Designing a minibinder against a Halarcobacter anaerophilus protein

How can a small protein cover greasy side chains while satisfying the charges beside them? This site mixes both, across a sheet and a neighboring helical surface. The target is the NADH:ubiquinone oxidoreductase 30kDa subunit domain-containing protein of Halarcobacter anaerophilus, and the binder has 74 residues. All complexes here are models, and all binding outcomes are predictions rather than measurements.

Target sequence: MEKIEVNIDEVKNKIKEFYKPDLWHFVCLNANDIEGTCKLQWIFSKYEEKENFTVFECDVAFNATVPTITDIIPSAIMSEMEIVDLFGLKIQTIKKGLYLDETSQQTPLKEKNGN

Starting binder: GRRRRRISYDFAVLAETPEEDYETLRRKAERRIEELRKFARRRGMRITRASIYELVSSDDPDSPVVQAEIEFEV

A model of the two together, with the target as the first chain:
């Protein structure tokens, strides 16, 4: 397992440079409470070798705003929504007609077409 | 007839301390699946399949990993 420590400000760019969708499976975004600090982990496994993990790690405060990677990896939306629900983290979302209303807790998987 | 959509979702649980073994990680994964059932209900989805399996990291056989594969139905 390769663990790559990153700053929250650089993680999106590092993932963009790293991610090749035919080589790497995005497994999930984890959020762990380690003595009051939130350890974020973006976990990737290699399709040809599922035991080959690469993990981008970042420590943040639980009130931090975390960049979304859904513009790079759309399947990350589920992990991002889960950690918001469980930990109350704030995810910087991309405001488009696909996202409805953050205050109503709607998911992008619901009807997304505008009126 | 009614059309149903299926969404695949994976997660992994990593050992954060040397004391965390596969049994500990499996229990953490099971708790997370129960939280995912609540999450699914709030969004009009349900979990139709959940599989948990144990992996060894390819470069560190003493670092246990538990991975879960989840299927949601909308």
């Amino acid at each position: 397992m390769e663990k790559i420590e990153v700053n929250i400000d650089e993680v999106k760019n590092k993932i963009k440079e790293f991610y090749k969708p035919d080589l790497w499976h995005f497994v999930c975004l984890n959020a762990n409470d380690i003595e009051g600090t939130c350890k974020l982990q973006w976990i990737f496994s290699k399709y040809e070798e599922k035991e080959n993990f690469t993990v981008f790690e970042c420590d943040v405060a639980f009130n931090a705003t975390v960049p979304t990677i859904t513009d790079i990896i759309p399947s990350a939306i589920m992990s991002e929504m889960e950690i918001v629900d469980l930990f109350g983290l704030k995810i910087q979302t991309i405001k488009k007609g696909l996202y409805l209303d953050e205050t109503s807790q709607q998911t992008p998987l619901k009807e997304k077409n505008g009126n | 007839g009614r059309r149903r959509r299926r969404i695949s979702y994976d997660f992994a649980v990593l050992a954060e301390t040397p004391e965390e073994d596969y049994e500990t990680l499996r229990r953490k994964a099971e708790r997370r699946i129960e939280e995912l059932r609540k999450f699914a209900r709030r969004r009009g989805m349900r979990i139709t399949r959940a599989s948990i399996y144990e992996l060894v990291s390819s470069d560190d056989p003493d670092s246990p990993v538990v991975q879960a594969e989840i299927e949601f139905e909308v």

Each design makes replacements in the parent sequence, the best binder so far, and is compared with it. Replacements come in pairs, so explanations are inferences.

Problem 1. With E to F at position 16 and S to N at position 57, both in loops, is predicted binding stronger or weaker?

Solution. Neither, so the parent stays. F16 trades a salt bridge to target K39 and a hydrogen bond to Q41 for packing on N32 and Q41, and sheds a like-charge pairing with target E57. N57 leaves target M1 for E51. Gains and losses may cancel.

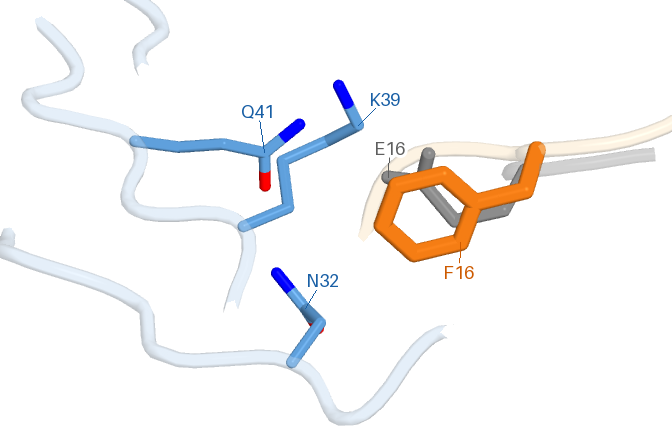
E to F at position 16 beside target N32, K39 and Q41, with the old side chain gray, the new one orange and target residues blue. In every panel, a dashed line is a polar contact in that particular model; the discussion ignores those that don't recur across predictions.

Problem 2. Is the predicted effect of D to F at position 10, in strand 1, and M to I at loop position 45 positive, negative or null?

Solution. Negative. No reliable pose emerges. Phenylalanine cannot make D10's hydrogen bond to target H25, a likelier cost than changing M45, which only grazes target M78.

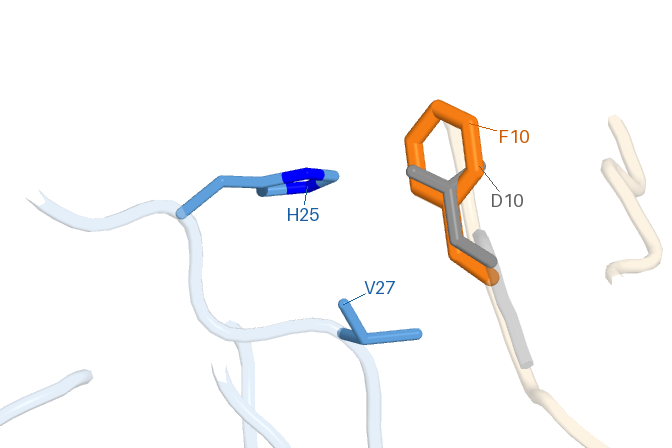
D to F at position 10 beside target H25 and V27.

Problem 3. How do F to L at position 11, in strand 1, and L to Y at loop position 14 compare with the parent sequence?

Solution. They are predicted to underperform badly, and placement becomes uncertain. F11 rests on target C28, and L14 on target M1, I43 and V55. Leucine may underfill the first spot, or tyrosine crowd the second.

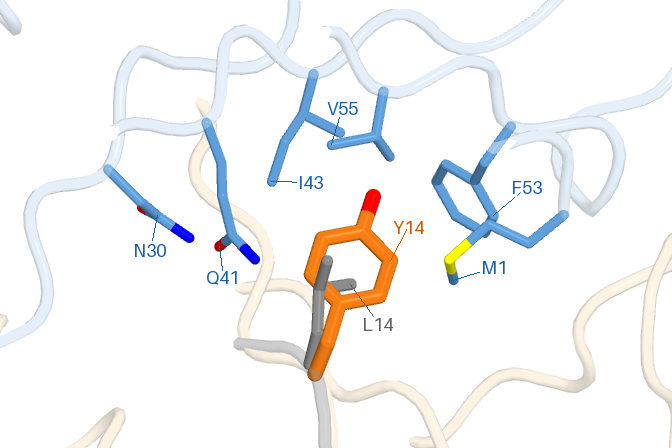
L to Y at position 14, laid onto the parent's pose, near target M1, I43 and V55.

Problem 4. Would you expect stronger or weaker binding from L to M at position 36 and F to L at position 39, both in helix 1?

Solution. Weaker, with no dependable modeled pose. In the parent, L36 lies against target E82, while F39 spans target M78, M81, E82 and D85. Leucine probably covers that helical surface less well.

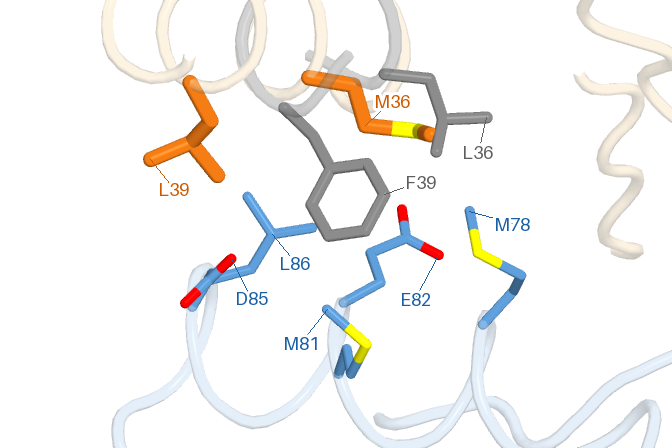
L to M at position 36 and F to L at position 39 beside target M78, M81, E82 and D85.

Problem 5. What do I to V at position 7, in strand 1, and R to A at position 32, in helix 1, do to predicted affinity?

Solution. The effect is strongly negative, and the pose is unresolved. I7 has no lasting contact, but R32 links the target's sheet and helix by hydrogen bonding to N30 and pairing with E82. Alanine can do neither.

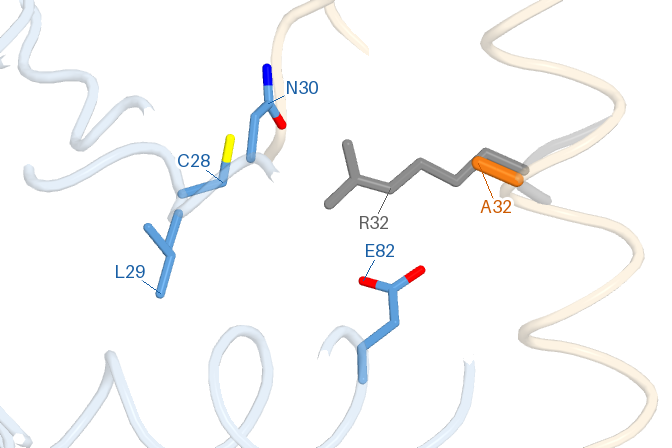
R to A at position 32, laid onto the parent's pose, near target N30 and E82.

Problem 6. How does a design with D to E at position 10 and D to V at loop position 59 fare?

Solution. It is predicted to outperform the parent by far, and replaces it. E10 keeps the hydrogen bond to target H25 and adds packing on H25 and V27, plausibly through its extra methylene. V59 gives up contact with target M1, while binder S57 loses its bond to M1 and settles against E51.

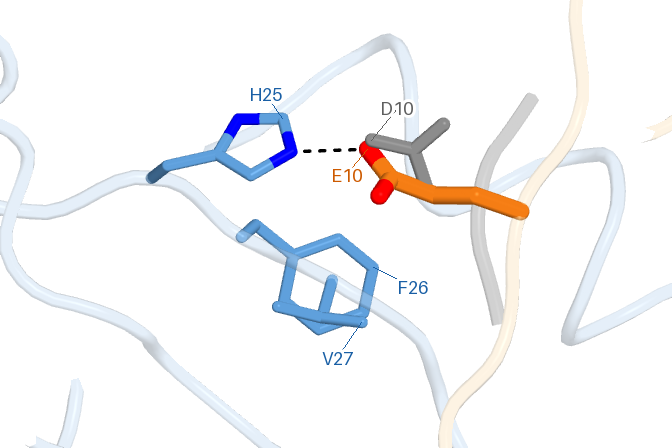
D to E at position 10 beside target H25, F26 and V27.

Problem 7. Do E to D at position 10 and D to G at loop position 62 strengthen or weaken modeled binding?

Solution. They weaken it. D10 now only brushes target H25, V27 and C28, and neither residue at position 62 holds a contact. This supports glutamate's longer reach, although glycine might also loosen the loop.

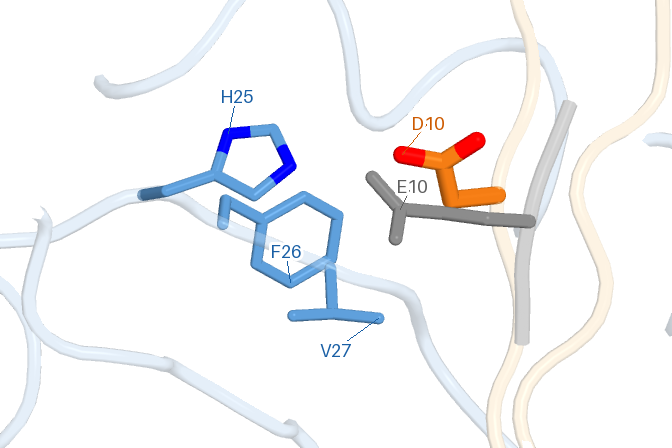
E to D at position 10 beside target H25, F26 and V27.

Problem 8. Is the computed effect of A to L at loop position 15 and Q to Y at position 67, in strand 3, positive, negative or null?

Solution. Positive, and both carry forward. L15, like alanine, only skims target K3. Y67 packs on target V27, K50 and F53, where glutamine had no stable contact. Binder Y53, L55 and E69 also engage K50, though E10 leaves V27. The ring may organize this patch around the lysine.

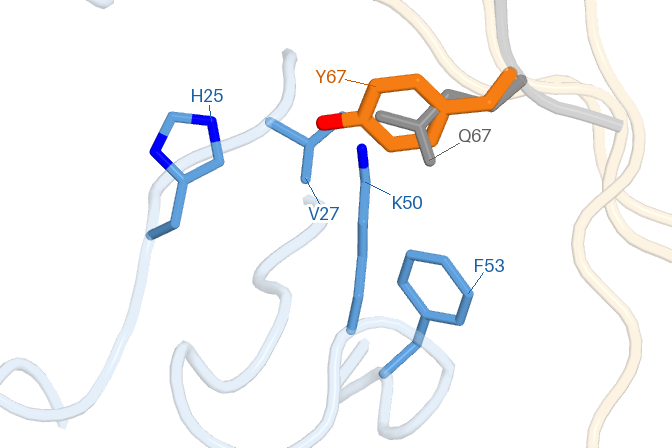
Q to Y at position 67 beside target V27, K50 and F53.

Problem 9. How do A to L at position 12, in strand 1, and R to H at position 42, in helix 1, measure up?

Solution. They are predicted to underperform. L12 keeps the backbone hydrogen bond to target N30 and adds packing on V27, I43 and F53. However, the shorter, mostly neutral H42 loses the salt bridge to target D85, and binder Y53 and L55 release K50. These losses apparently outweigh the added packing.

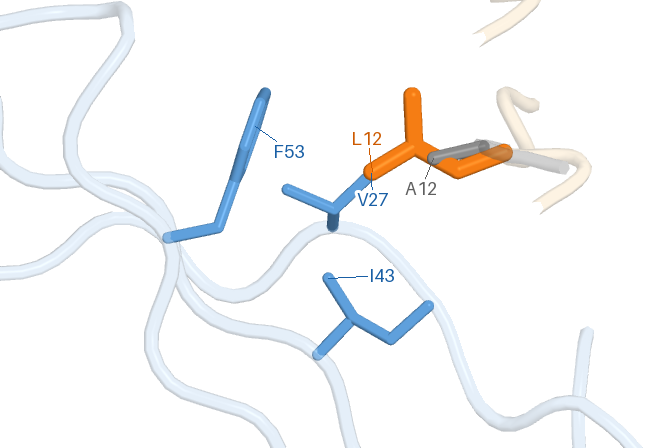
A to L at position 12 beside target V27, I43 and F53.

Problem 10. With E to Q at position 16 and V to D at position 59, is predicted binding stronger or weaker?

Solution. Stronger, making this the new parent sequence. Q16 keeps the hydrogen bond to target Q41 and packs on N32, losing both the K39 salt bridge and the repulsion from target E57. D59 sits near the like-charged target E49, so the neutral amide seems the likelier benefit.

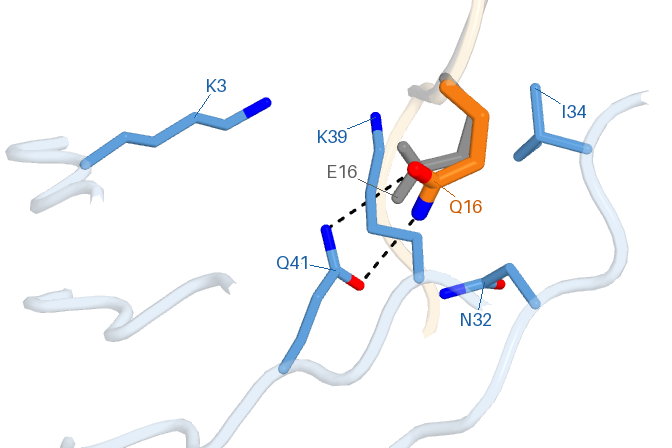
E to Q at position 16 beside target N32, K39 and Q41.

Problem 11. What is the predicted effect of L to A at position 15 and Y to F at position 53, in strand 2?

Solution. Negative. Position 15 still hardly meets target K3. Without the hydroxyl, F53 cannot hydrogen bond to target K50. Binder L55 also leaves K50 and Q16 loses its contacts, so the cost may be spread out.

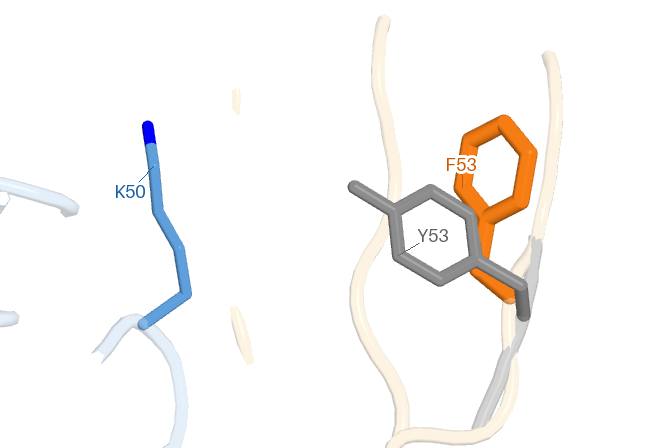
Y to F at position 53 beside target K50.

Problem 12. How do F to Y at position 11 and L to I at position 14 compare with the parent?

Solution. They are expected to underperform. Y11 keeps target C28 and adds N30. I14 holds target M1 and V55 but exchanges I43 for polar Q41, perhaps a poorer match for its branched hydrocarbon.

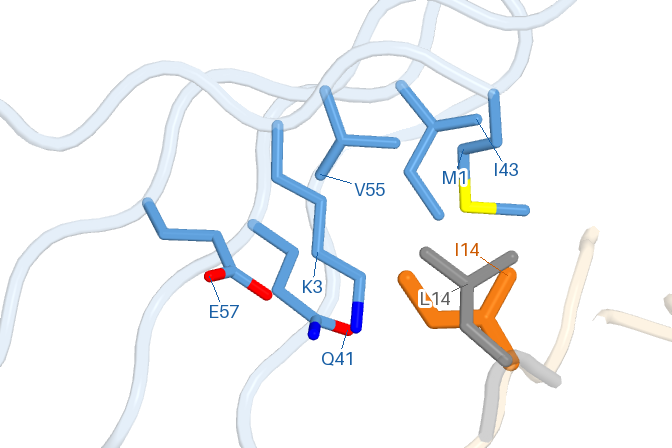
L to I at position 14 beside target M1, Q41, I43 and V55.

Problem 13. Is modeled binding stronger or weaker with F to Y at position 11 and V to A at position 13, in strand 1?

Solution. Weaker. Y11 moves from target C28 to N30, and binder R32 loses its hydrogen bond to N30. Position 13 has no firm contact either way, which casts suspicion on the hydroxyl, though alanine could weaken the strand.

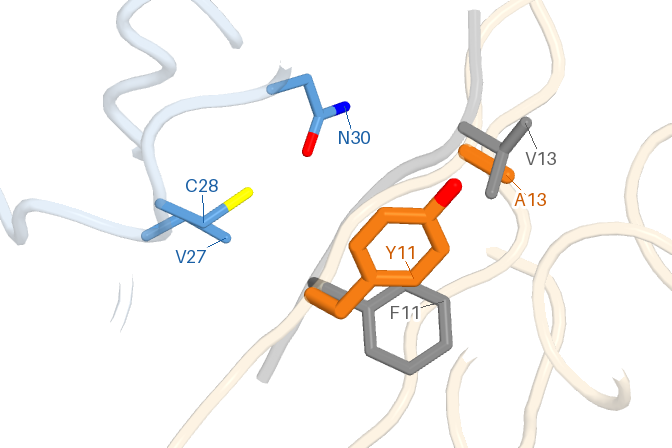
F to Y at position 11 and V to A at position 13 near target C28 and N30.

Problem 14. What effect would you predict from F to Y at position 11 with S to A at position 57?

Solution. A strongly negative one. Y11 stays on target C28, but A57 nearly loses target E51. The binder shifts, and its A12 backbone bond to target N30 breaks. Either replacement could be responsible.

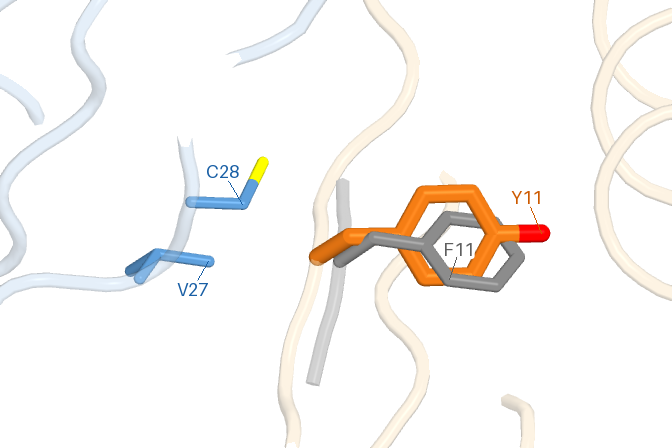
F to Y at position 11 beside target V27 and C28.

Problem 15. How does F to Y at position 11 fare with Y to E at position 53?

Solution. It is predicted to fall far short of the parent. E53 forms a salt bridge with target K50, yet Y11 moves from C28 to N30 and binder R32's bond to N30 disappears. Tyrosine at position 11 loses with every partner tried, but is never tested alone.

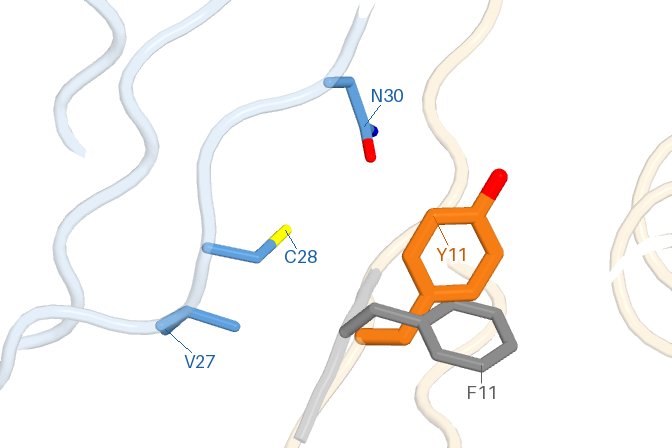
F to Y at position 11 beside target V27, C28 and N30.

Problem 16. Do E to T at position 10 and S to Y at position 57 make a stronger or weaker binder in the model?

Solution. Much weaker. The short T10 bonds to the backbone of target V27 instead of H25. Y57 adds packing on target F53, but binder Y53 and L55 lose K50, and Q16 loses Q41. The extra ring apparently cannot compensate.

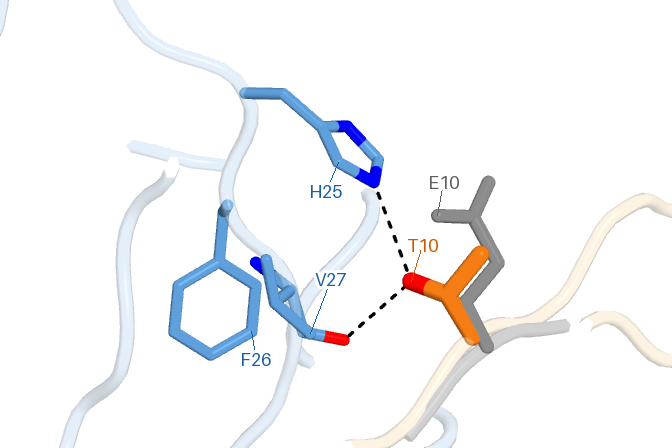
E to T at position 10 beside target H25, F26 and V27.

Problem 17. Is the predicted effect of V to I at loop position 56 and V to Y at position 65, in strand 3, positive, negative or null?

Solution. Strongly negative. Position 56 still just grazes target E51, and position 65 still meets target F53. The pose moves, however, breaking contacts with target V55, Q41 and K50. Tyrosine may be too bulky here.

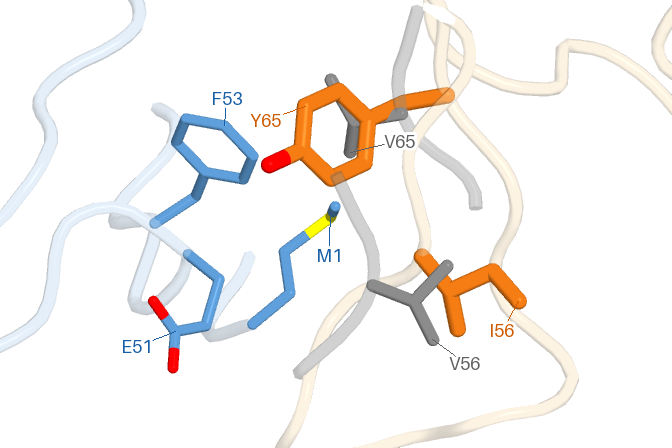
V to I at position 56 and V to Y at position 65 near target E51 and F53.

Problem 18. How do Q to I at position 16 and L to Q at position 55, in strand 2, compare with the parent?

Solution. They are predicted to underperform by a wide margin. I16 packs on target N32 and I34 but cannot hydrogen bond to Q41. Q55 keeps only target F53, while binder Y53 and Y67 lose K50, and Y67 loses F53. Since hydrophobic phenylalanine is tolerated at position 16 in the first design, disruption around position 55 seems likelier.

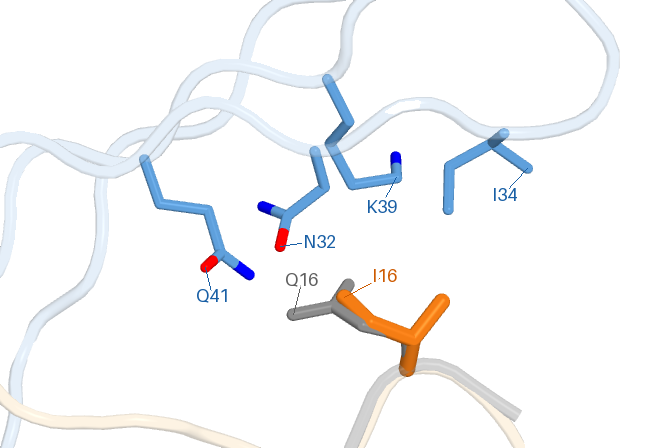
Q to I at position 16 beside target N32, I34 and Q41.

Problem 19. With E to K at position 69 and F to Y at position 72, both in strand 3, is predicted binding stronger or weaker?

Solution. Far weaker. Y72 still lies on target M78, but the charge reversal removes the salt bridge to target K50. Binder Y53, L55 and Y67 all lose K50 too, suggesting that the glutamate holds this lysine in place.

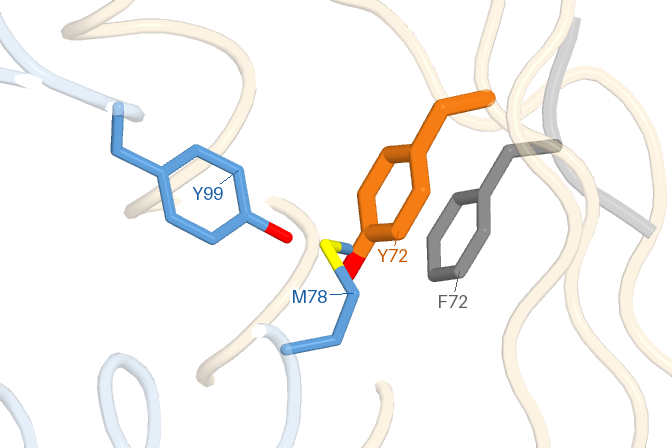
F to Y at position 72 beside target M78 and Y99.

The best design is that of Problem 10, predicted to bind far better than the start, with a confidently modeled interface. It carries D to E at position 10, A to L at position 15, E to Q at position 16 and Q to Y at position 67. Position 59 is back to D.

Final binder: GRRRRRISYEFAVLLQTPEEDYETLRRKAERRIEELRKFARRRGMRITRASIYELVSSDDPDSPVVYAEIEFEV

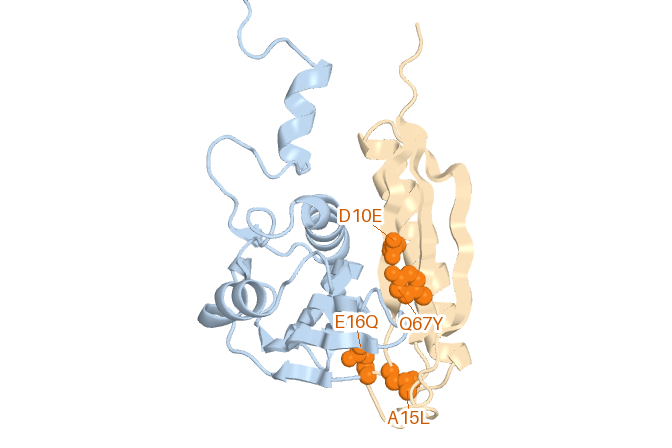
The final complex, with the target pale blue, the binder pale orange and side chains that differ from the start as orange spheres.

On the target's sheet, the predictions favor a long acidic E10 reaching H25, F11 on C28, a backbone bond from A12 to N30, L14 on the hydrophobic patch around I43, and a neutral Q16 bonding to Q41. Around target K50 and F53, they favor the hydroxyl of Y53, the hydrophobic L55 and V65, the ring of Y67 and the charge of E69. Along the target's helical surface, they favor arginines at positions 32, 42 and 43 facing E82 and D85, with aromatic Y9, F39 and F72 covering the stretch from M78 to D85.

With the caution that no replacement is tested alone, the predictions argue against shortening position 10, adding a hydroxyl at 11, changing the shape of 14, shrinking 32, 39 or 42, enlarging 65, or placing a positive charge at 69.